# Editing a minibinder against an IS200/IS605 family transposase

Our target was an IS200/IS605 family transposase from a Planctomycetota bacterium.

Target sequence: MGSTYYSVHVHVIFTCKDRRPLITPDIQSRIHKYISGICRKRDCHLVEGGGVDNHLHLLIGLSMTNAIADLLRDIKANSSRWVHETWPKQEFGWQDGYAAFSVSASMIARTRKYIRNQEEHHKKHSLEDELDGFLKMHGMVLNEDGSVSRAPLPEPDDSAAPDGAQDDGSD

Starting binder: MEEEELRVERKGNTLVIEFFVNGKPSIVLIVDLSKKPPKIPSVINSDDPEKASRVYILLVLLAHLIAKRIEKAQ

Structure prediction before any mutation:
């Protein structure tokens, strides 16, 4: 039996500019503690931090008096400045924007585990391979021109008009 | 047995990616392809939060790859 709910938790994802792998091992080892300090200054707390070379995952407990957008702006601005000051010759930048979604009290432990395991998860599977598998499960493929279409049949690669039924797209 | 549905639709510079579970929206991304990065507010509501978080990350990658390939093709 846990305590009653008293704060809002959000799972936040920041991506490096153009999804480049700008979070080096040196940055990786220190950035979560720095972000934790930023959260504490605004009466929020970093419950869990993780990530890989091109994005971070943060589980943040928000104070009742803070807008999530203001906190995340502070985190992005101050962490970027800190990286530039600490490693002046290293390229670094966050992609504009972020994702944030609420986490119920009953899901906090699972979310922490997911966040802690990010590096190991990405070592085992290419994220692009996982995406390709996910699209295939839904009868889709991402084309080189950026369109998303039904999974192709192999036969009309040089035909003028493919129109066959898809095995993955049952009616 | 959950019914899952993925929808991806582009109209001009607006890309909408929707993931449904049992007919209800789980993840909705409305992406402005004229800007970088896309602004993607979302709330994930799922019986399987770990799966929902993983799907979200895959859909953000999808949005990024779509944007990149459209830019390269122009």
């Amino acid at each position: 039996m846990g305590s009653t709910y008293y704060s809002v938790h959000v799972h936040v994802i920041f991506t490096c500019k153009d999804r480049r792998p700008l979070i080096t091992p040196d940055i990786q080892s220190r950035i979560h503690k720095y972000i934790s300090g930023i959260c504490r200054k605004r009466d929020c707390h970093l419950v869990e931090g993780g990530g890989v070379d091109n994005h971070l995952h943060l589980l943040i407990g928000l104070s009742m008096t803070n807008a999530i957008a203001d906190l995340l702006r502070d985190i992005k601005a101050n962490s970027s400045r800190w990286v530039h000051e600490t490693w002046p010759k290293q390229e670094f930048g966050w992609q504009d924007g972020y994702a944030a979604f609420s986490v119920s009290a009953s899901m906090i432990a699972r979310t922490r585990k997911y966040i802690r395991n990010q590096e190991e998860h990405h070592k085992k599977h290419s994220l692009e391979d996982e995406l390709d598998g996910f699209l295939k499960m839904h009868g889709m493929v991402l084309n080189e021109d950026g369109s998303v279409s039904r999974a192709p049949l192999p036969e009309p690669d040089d035909s003028a008009a493919p129109d066959g039924a898809q095995d993955d797209g049952s009616d | 047995m959950e019914e899952e549905e993925l929808r991806v639709e582009r109209k001009g510079n607006t890309l909408v990616i929707e993931f449904f579970v049992n007919g209800k929206p789980s993840i909705v991304l409305i992406v402005d392809l004229s800007k970088k990065p896309p602004k993607i507010p979302s709330v994930i509501n799922s019986d399987d939060p770990e799966k929902a978080s993983r799907v979200y990350i895959l859909l953000v990658l999808l949005a990024h790859l779509i944007a990149k390939r459209i830019e390269k093709a122009q």

Every structure and binding effect here was predicted by computer, not measured.

## Leucine 6 to arginine

Let's begin on the binder's first strand, where leucine 6 became arginine. The leucine had rested against target Phe134, His138 and Met140.

This was predicted to diminish binding sharply, and no reliable complex emerged. A charged side chain probably suited this greasy patch poorly. We kept the starting binder as the working design.

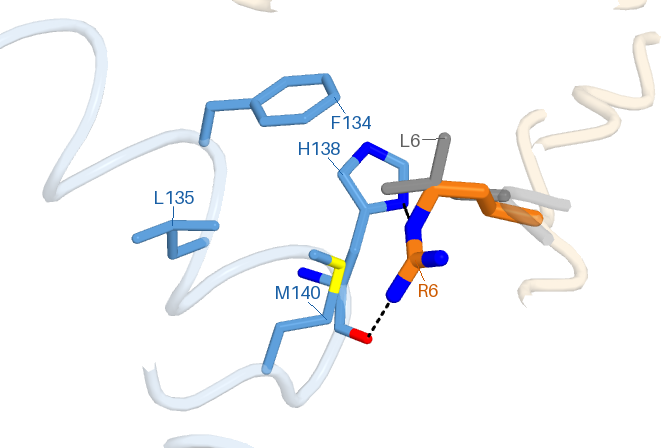
Leucine 6 (gray) to arginine (orange), with target Phe134, His138 and Met140 in blue. Only one of the repeated predictions is pictured each time, with dashes for its possible hydrogen bonds; the description keeps to bonds found in a majority of the models.

## Glutamate 5 to aspartate, leucine 6 to glutamine

Next, glutamate 5, which grazed target His138, became aspartate, and that same leucine 6 became glutamine.

The predicted effect was strongly negative, again without a dependable model. We could not separate the edits, but both polar replacements for Leu6 suggested that the patch preferred a hydrocarbon partner.

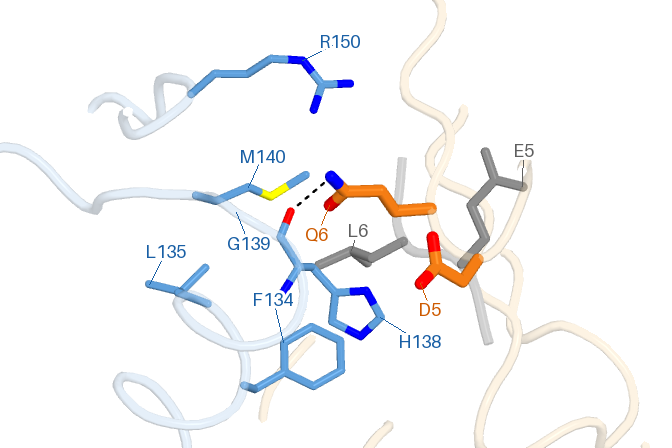
Glutamate 5 to aspartate and leucine 6 to glutamine, near target Phe134, His138 and Met140.

## Isoleucine 57 to leucine, isoleucine 70 to valine

On the binder's helix, isoleucine 57 became leucine and isoleucine 70 became valine. The former had touched target Ile13, His57 and Leu127; the latter had brushed Asp145 and Gly146.

Together they were predicted to boost binding, and both entered the working design. Leu57 met target Ile13 and His55, and Val70 settled against Gly146, although binder Leu62 lost target Leu142. Leucine's greater ease in a helix may have helped, but either edit could have been responsible.

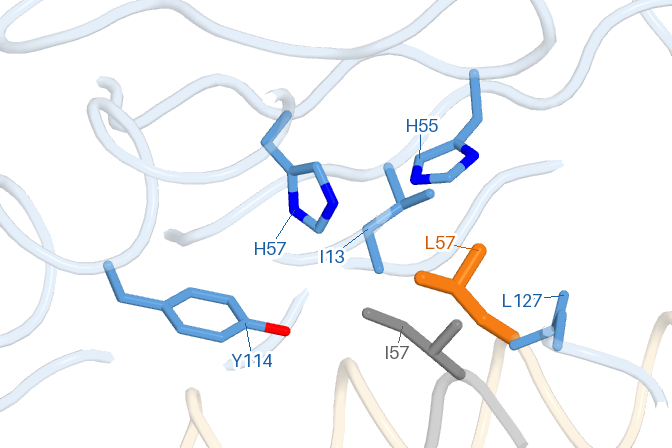
Isoleucine 57 to leucine, among target Ile13, His55, His57 and Leu127.

## Glutamate 50 to aspartate, leucine 61 to alanine

Here glutamate 50, beside target Tyr114, became aspartate. Leucine 61, nestled among target Arg19, Leu127, Glu128 and Leu131, became alanine.

The pair was predicted to be severely damaging and gave no trustworthy pose. Alanine probably left a hollow, though the shorter acid may have contributed too.

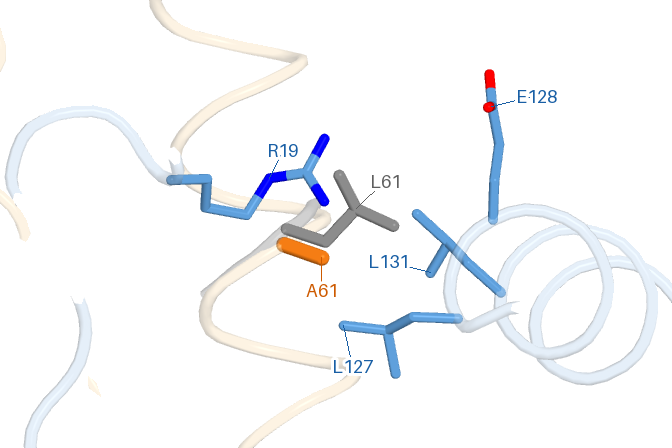
Leucine 61 to alanine, beside target Arg19, Leu127, Glu128 and Leu131.

## Valine 8 to tyrosine

Back on the first strand, valine 8, lying against target Met140 and Val148, became tyrosine.

This was predicted to be tolerated, with essentially no change. The ring reached the same partners, so there seemed to be room but no reward for filling it. Valine stayed.

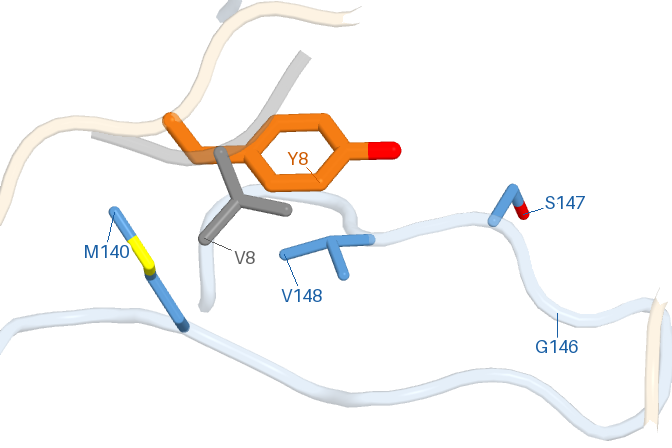
Valine 8 to tyrosine, near target Met140 and Val148.

## Leucine 57 to valine

Now consider leucine 57 to valine. The leucine had been touching target Ile13 and His55.

The predicted effect was negative. Valine kept both partners and added target Leu127, so lost contacts were no explanation. Perhaps its branching near the backbone, shared with the original isoleucine, suited the helix less well.

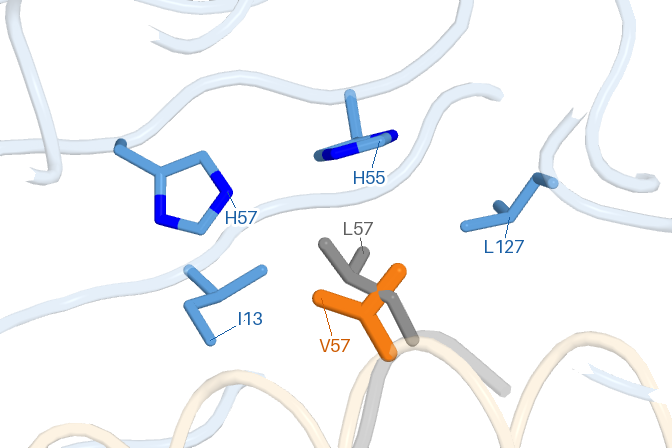
Leucine 57 to valine, among target Ile13, His55 and Leu127.

## Histidine 64 to glutamate

Farther along the helix, histidine 64 became glutamate. Its ring had leaned on the target loop at Asp18 and Arg19.

Binding was predicted to diminish. Glutamate formed a salt bridge with Arg19 but left Asp18, and binder Val60 lost its contact with Arg19. The new charge pair apparently could not replace the ring's packing, especially near another acid.

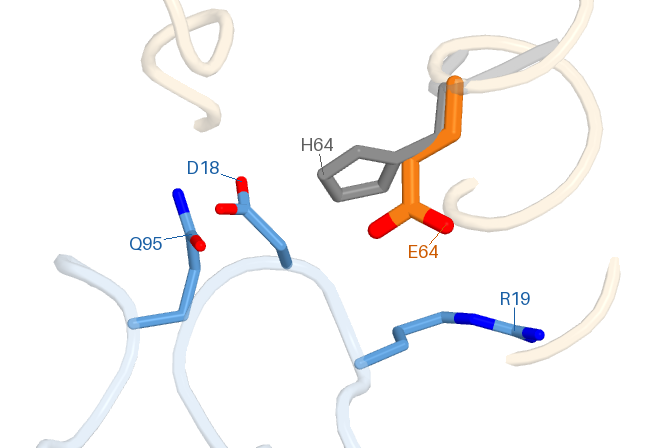
Histidine 64 to glutamate, facing target Asp18 and Arg19.

## Arginine 54 to tyrosine, histidine 64 to asparagine

This design changed arginine 54 to tyrosine and histidine 64 to asparagine. The arginine had hydrogen-bonded to target His121 and formed a salt bridge with Glu130; the histidine had lain against Asp18 and Arg19.

The combination was predicted to be highly damaging. Tyr54 touched and hydrogen-bonded to Glu130, but the charge pairing and His121 were gone, and Asn64 only skimmed Arg19. Both losses may have mattered.

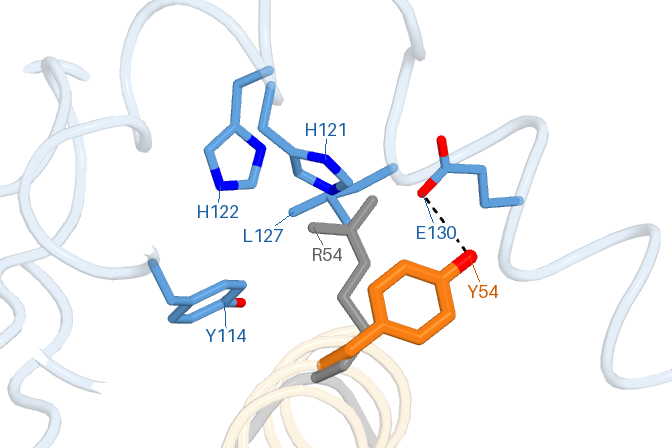
Arginine 54 to tyrosine, near target His121 and Glu130.

## Serine 42 to valine, arginine 54 to lysine

Serine 42, in a binder loop, had hydrogen-bonded to the backbone of target Tyr98. It became valine, while arginine 54, the partner of target His121 and Glu130, became lysine.

These edits were predicted to diminish binding. Val42, lacking a hydroxyl, held no stable contact, and Lys54 merely grazed target Tyr114. Keeping the charge had not kept arginine's interactions, though either edit might explain the decline.

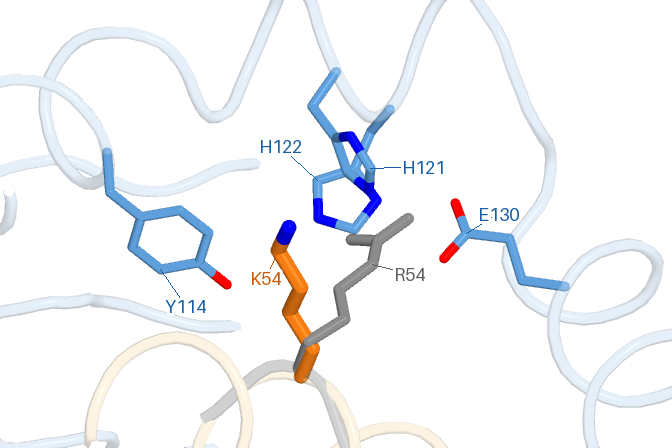
Arginine 54 to lysine, near target Tyr114, His121 and Glu130.

## Serine 53 to threonine, leucine 57 to tyrosine

Serine 53 became threonine, and leucine 57 became tyrosine. The serine had sat against target Ile13 and Phe101 and hydrogen-bonded to Tyr114; the leucine had shared Ile13 and touched His55.

The predicted effect was very negative, with no credible complex. Enlarging both neighbors may have crowded this part of the target.

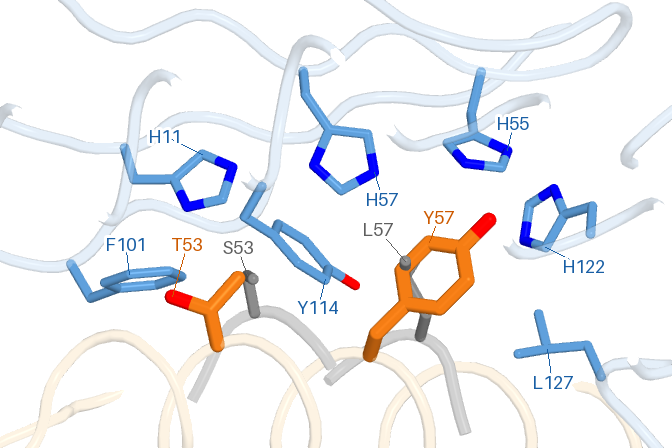
Serine 53 to threonine and leucine 57 to tyrosine, near target His55, Phe101 and Tyr114.

## Asparagine 45 to valine, alanine 52 to isoleucine

Then came asparagine 45 to valine and alanine 52 to isoleucine. Both old residues touched target Phe101, and the asparagine, on the binder's fourth strand, made backbone hydrogen bonds with target Ala100 and Ser102.

This design was predicted to diminish binding greatly. Ile52 still met Phe101, but Val45 had no lasting contact. Since valine can make the same backbone bonds, one or both edits probably displaced the strand.

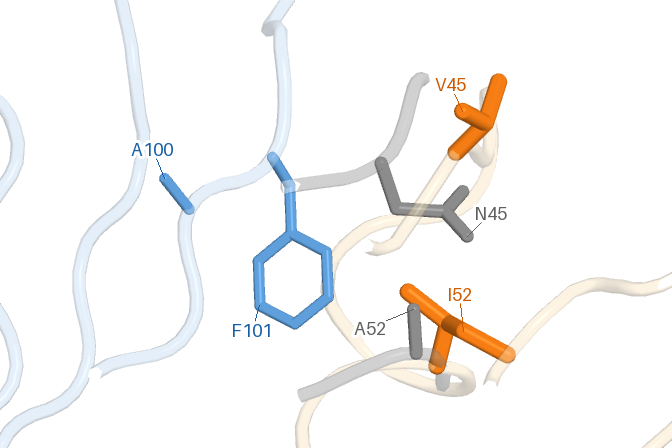
Asparagine 45 to valine and alanine 52 to isoleucine, beside target Ala100 and Phe101.

## Serine 46 to alanine, glutamate 50 to alanine

Serine 46, a loop residue brushing target Ser102, and glutamate 50, against target Tyr114, both became alanine.

The change was predicted to be very damaging, leaving no convincing pose. Position 50 may have needed more reach, or the loop may have needed its serine.

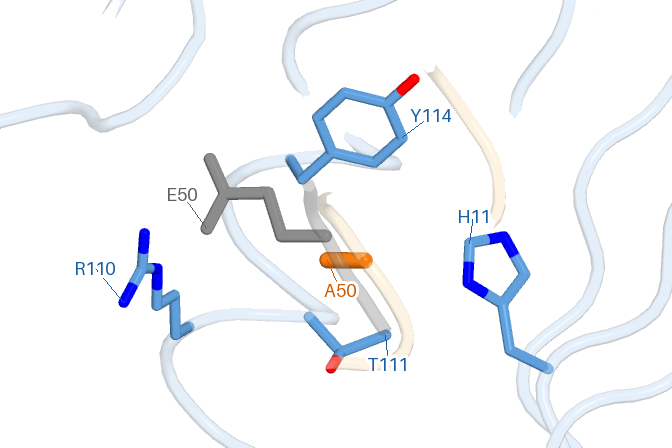
Glutamate 50 to alanine, near target Arg110, Thr111 and Tyr114.

## Proline 49 to valine

At the start of the helix, proline 49, which touched target Val103, became valine.

Here the predicted effect was negative. Valine contacted target His11 instead, and binder Ser53 traded its hydrogen bond to target Tyr114 for simple packing. Proline's rigidity may have helped position this turn.

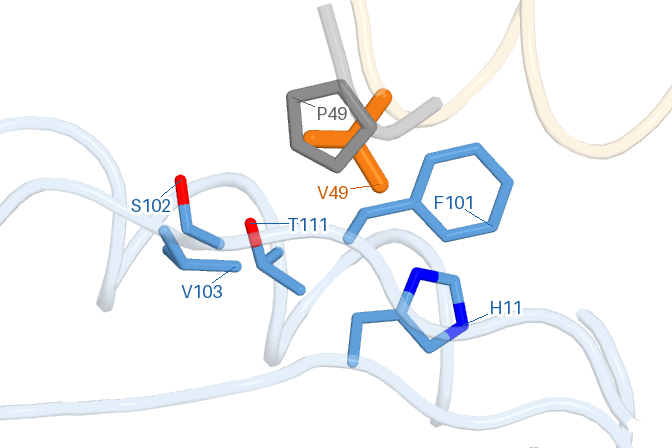
Proline 49 to valine, near target His11 and Val103.

## Isoleucine 66 to phenylalanine

Toward the helix's other end, isoleucine 66, in contact with target Leu142, became phenylalanine.

The edit was predicted to be damaging. The ring reached target Gly146, Ser147 and Val148, and binder Leu62 regained Leu142, but binder Ala73 lost target Asp145. The extra bulk perhaps nudged the helix end away.

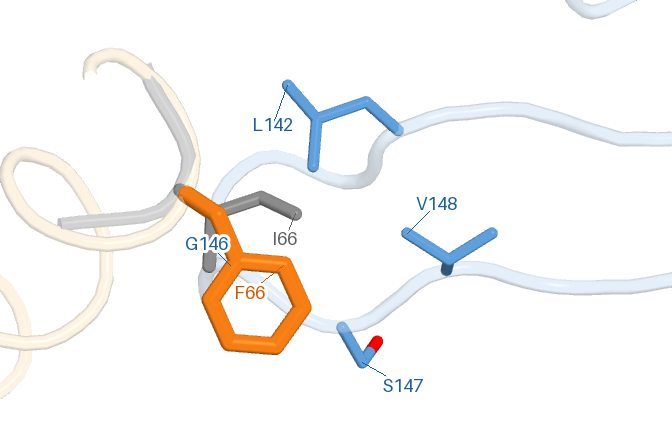
Isoleucine 66 to phenylalanine, among target Leu142, Gly146, Ser147 and Val148.

## Glutamate 5 to arginine, glutamate 50 to isoleucine

Glutamate 5, at the fringe of target His138, became arginine. Glutamate 50, against target Tyr114, became isoleucine.

The pair was predicted to be advantageous and joined the working design. Arg5 still only brushed His138, whereas Ile50 spread across target Met107, Arg110, Thr111 and Tyr114. Binder Ser53 lost its hydrogen bond to Tyr114. Broader nonpolar packing was a plausible reason for the gain, although neither edit was tried alone.

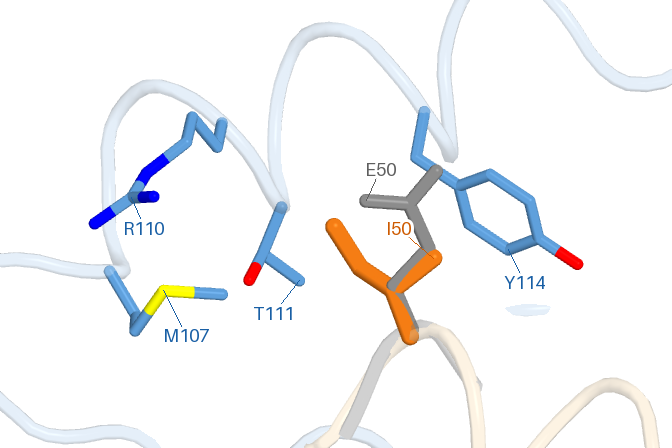
Glutamate 50 to isoleucine, against target Met107, Arg110, Thr111 and Tyr114.

## Glutamate 4 to threonine

On the first strand, glutamate 4, only loosely touching target His138, became threonine.

The predicted effect was positive, and the edit was kept. Thr4 hydrogen-bonded to His138, which probably secured this edge, and threonine also sits comfortably in strands.

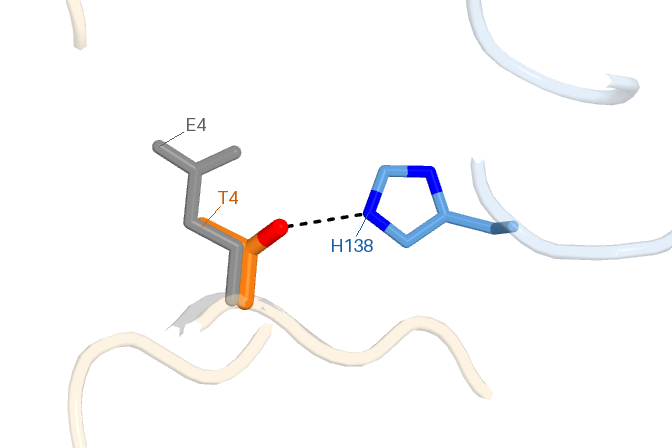
Glutamate 4 to threonine, beside target His138.

## The resulting binder

That last design was the best overall, carrying Thr4, Arg5, Ile50, Leu57 and Val70. It was predicted to bind far better than the starting binder, with a confidently modelled interface.

Final binder: MEETRLRVERKGNTLVIEFFVNGKPSIVLIVDLSKKPPKIPSVINSDDPIKASRVYLLLVLLAHLIAKRVEKAQ

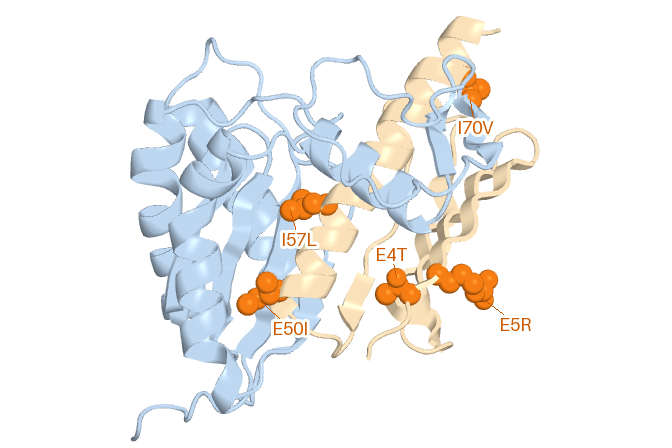
The final complex, with the target pale blue, the binder pale orange and the changed side chains as orange spheres.

## What this target wanted

So what did the predictions favor? First, a hydrophobic core: binder Leu6, Phe19, Leu58, Leu61 and Leu62 covered the target surface around Leu127, Leu131 and Phe134. Leucine suited position 57, by target Ile13, and the favored design placed isoleucine at 50, against the helix bearing target Tyr114.

Second, backbone pairing: binder Val43 and Asn45 ran alongside target Tyr98 to Ser102, with Pro49 and the small Ala52 and Ser53 nearby.

Third, specific polar partners: binder Thr4 for target His138, Ser42 for the Tyr98 backbone, Arg54 for Glu130, His64 for Asp18 and Arg19, and Arg69 for the backbone of Leu142 and Asn143.

Single edits argued against arginine at binder position 6, valine at 49 or 57, glutamate at 64 and phenylalanine at 66. Paired edits warned, less certainly, against shrinking 50 or 61, enlarging 52, 53 or 57, and replacing Ser42, Asn45 or Arg54. Throughout, the predictions favored side chains that fitted their surroundings, and an extra contact alone guaranteed nothing.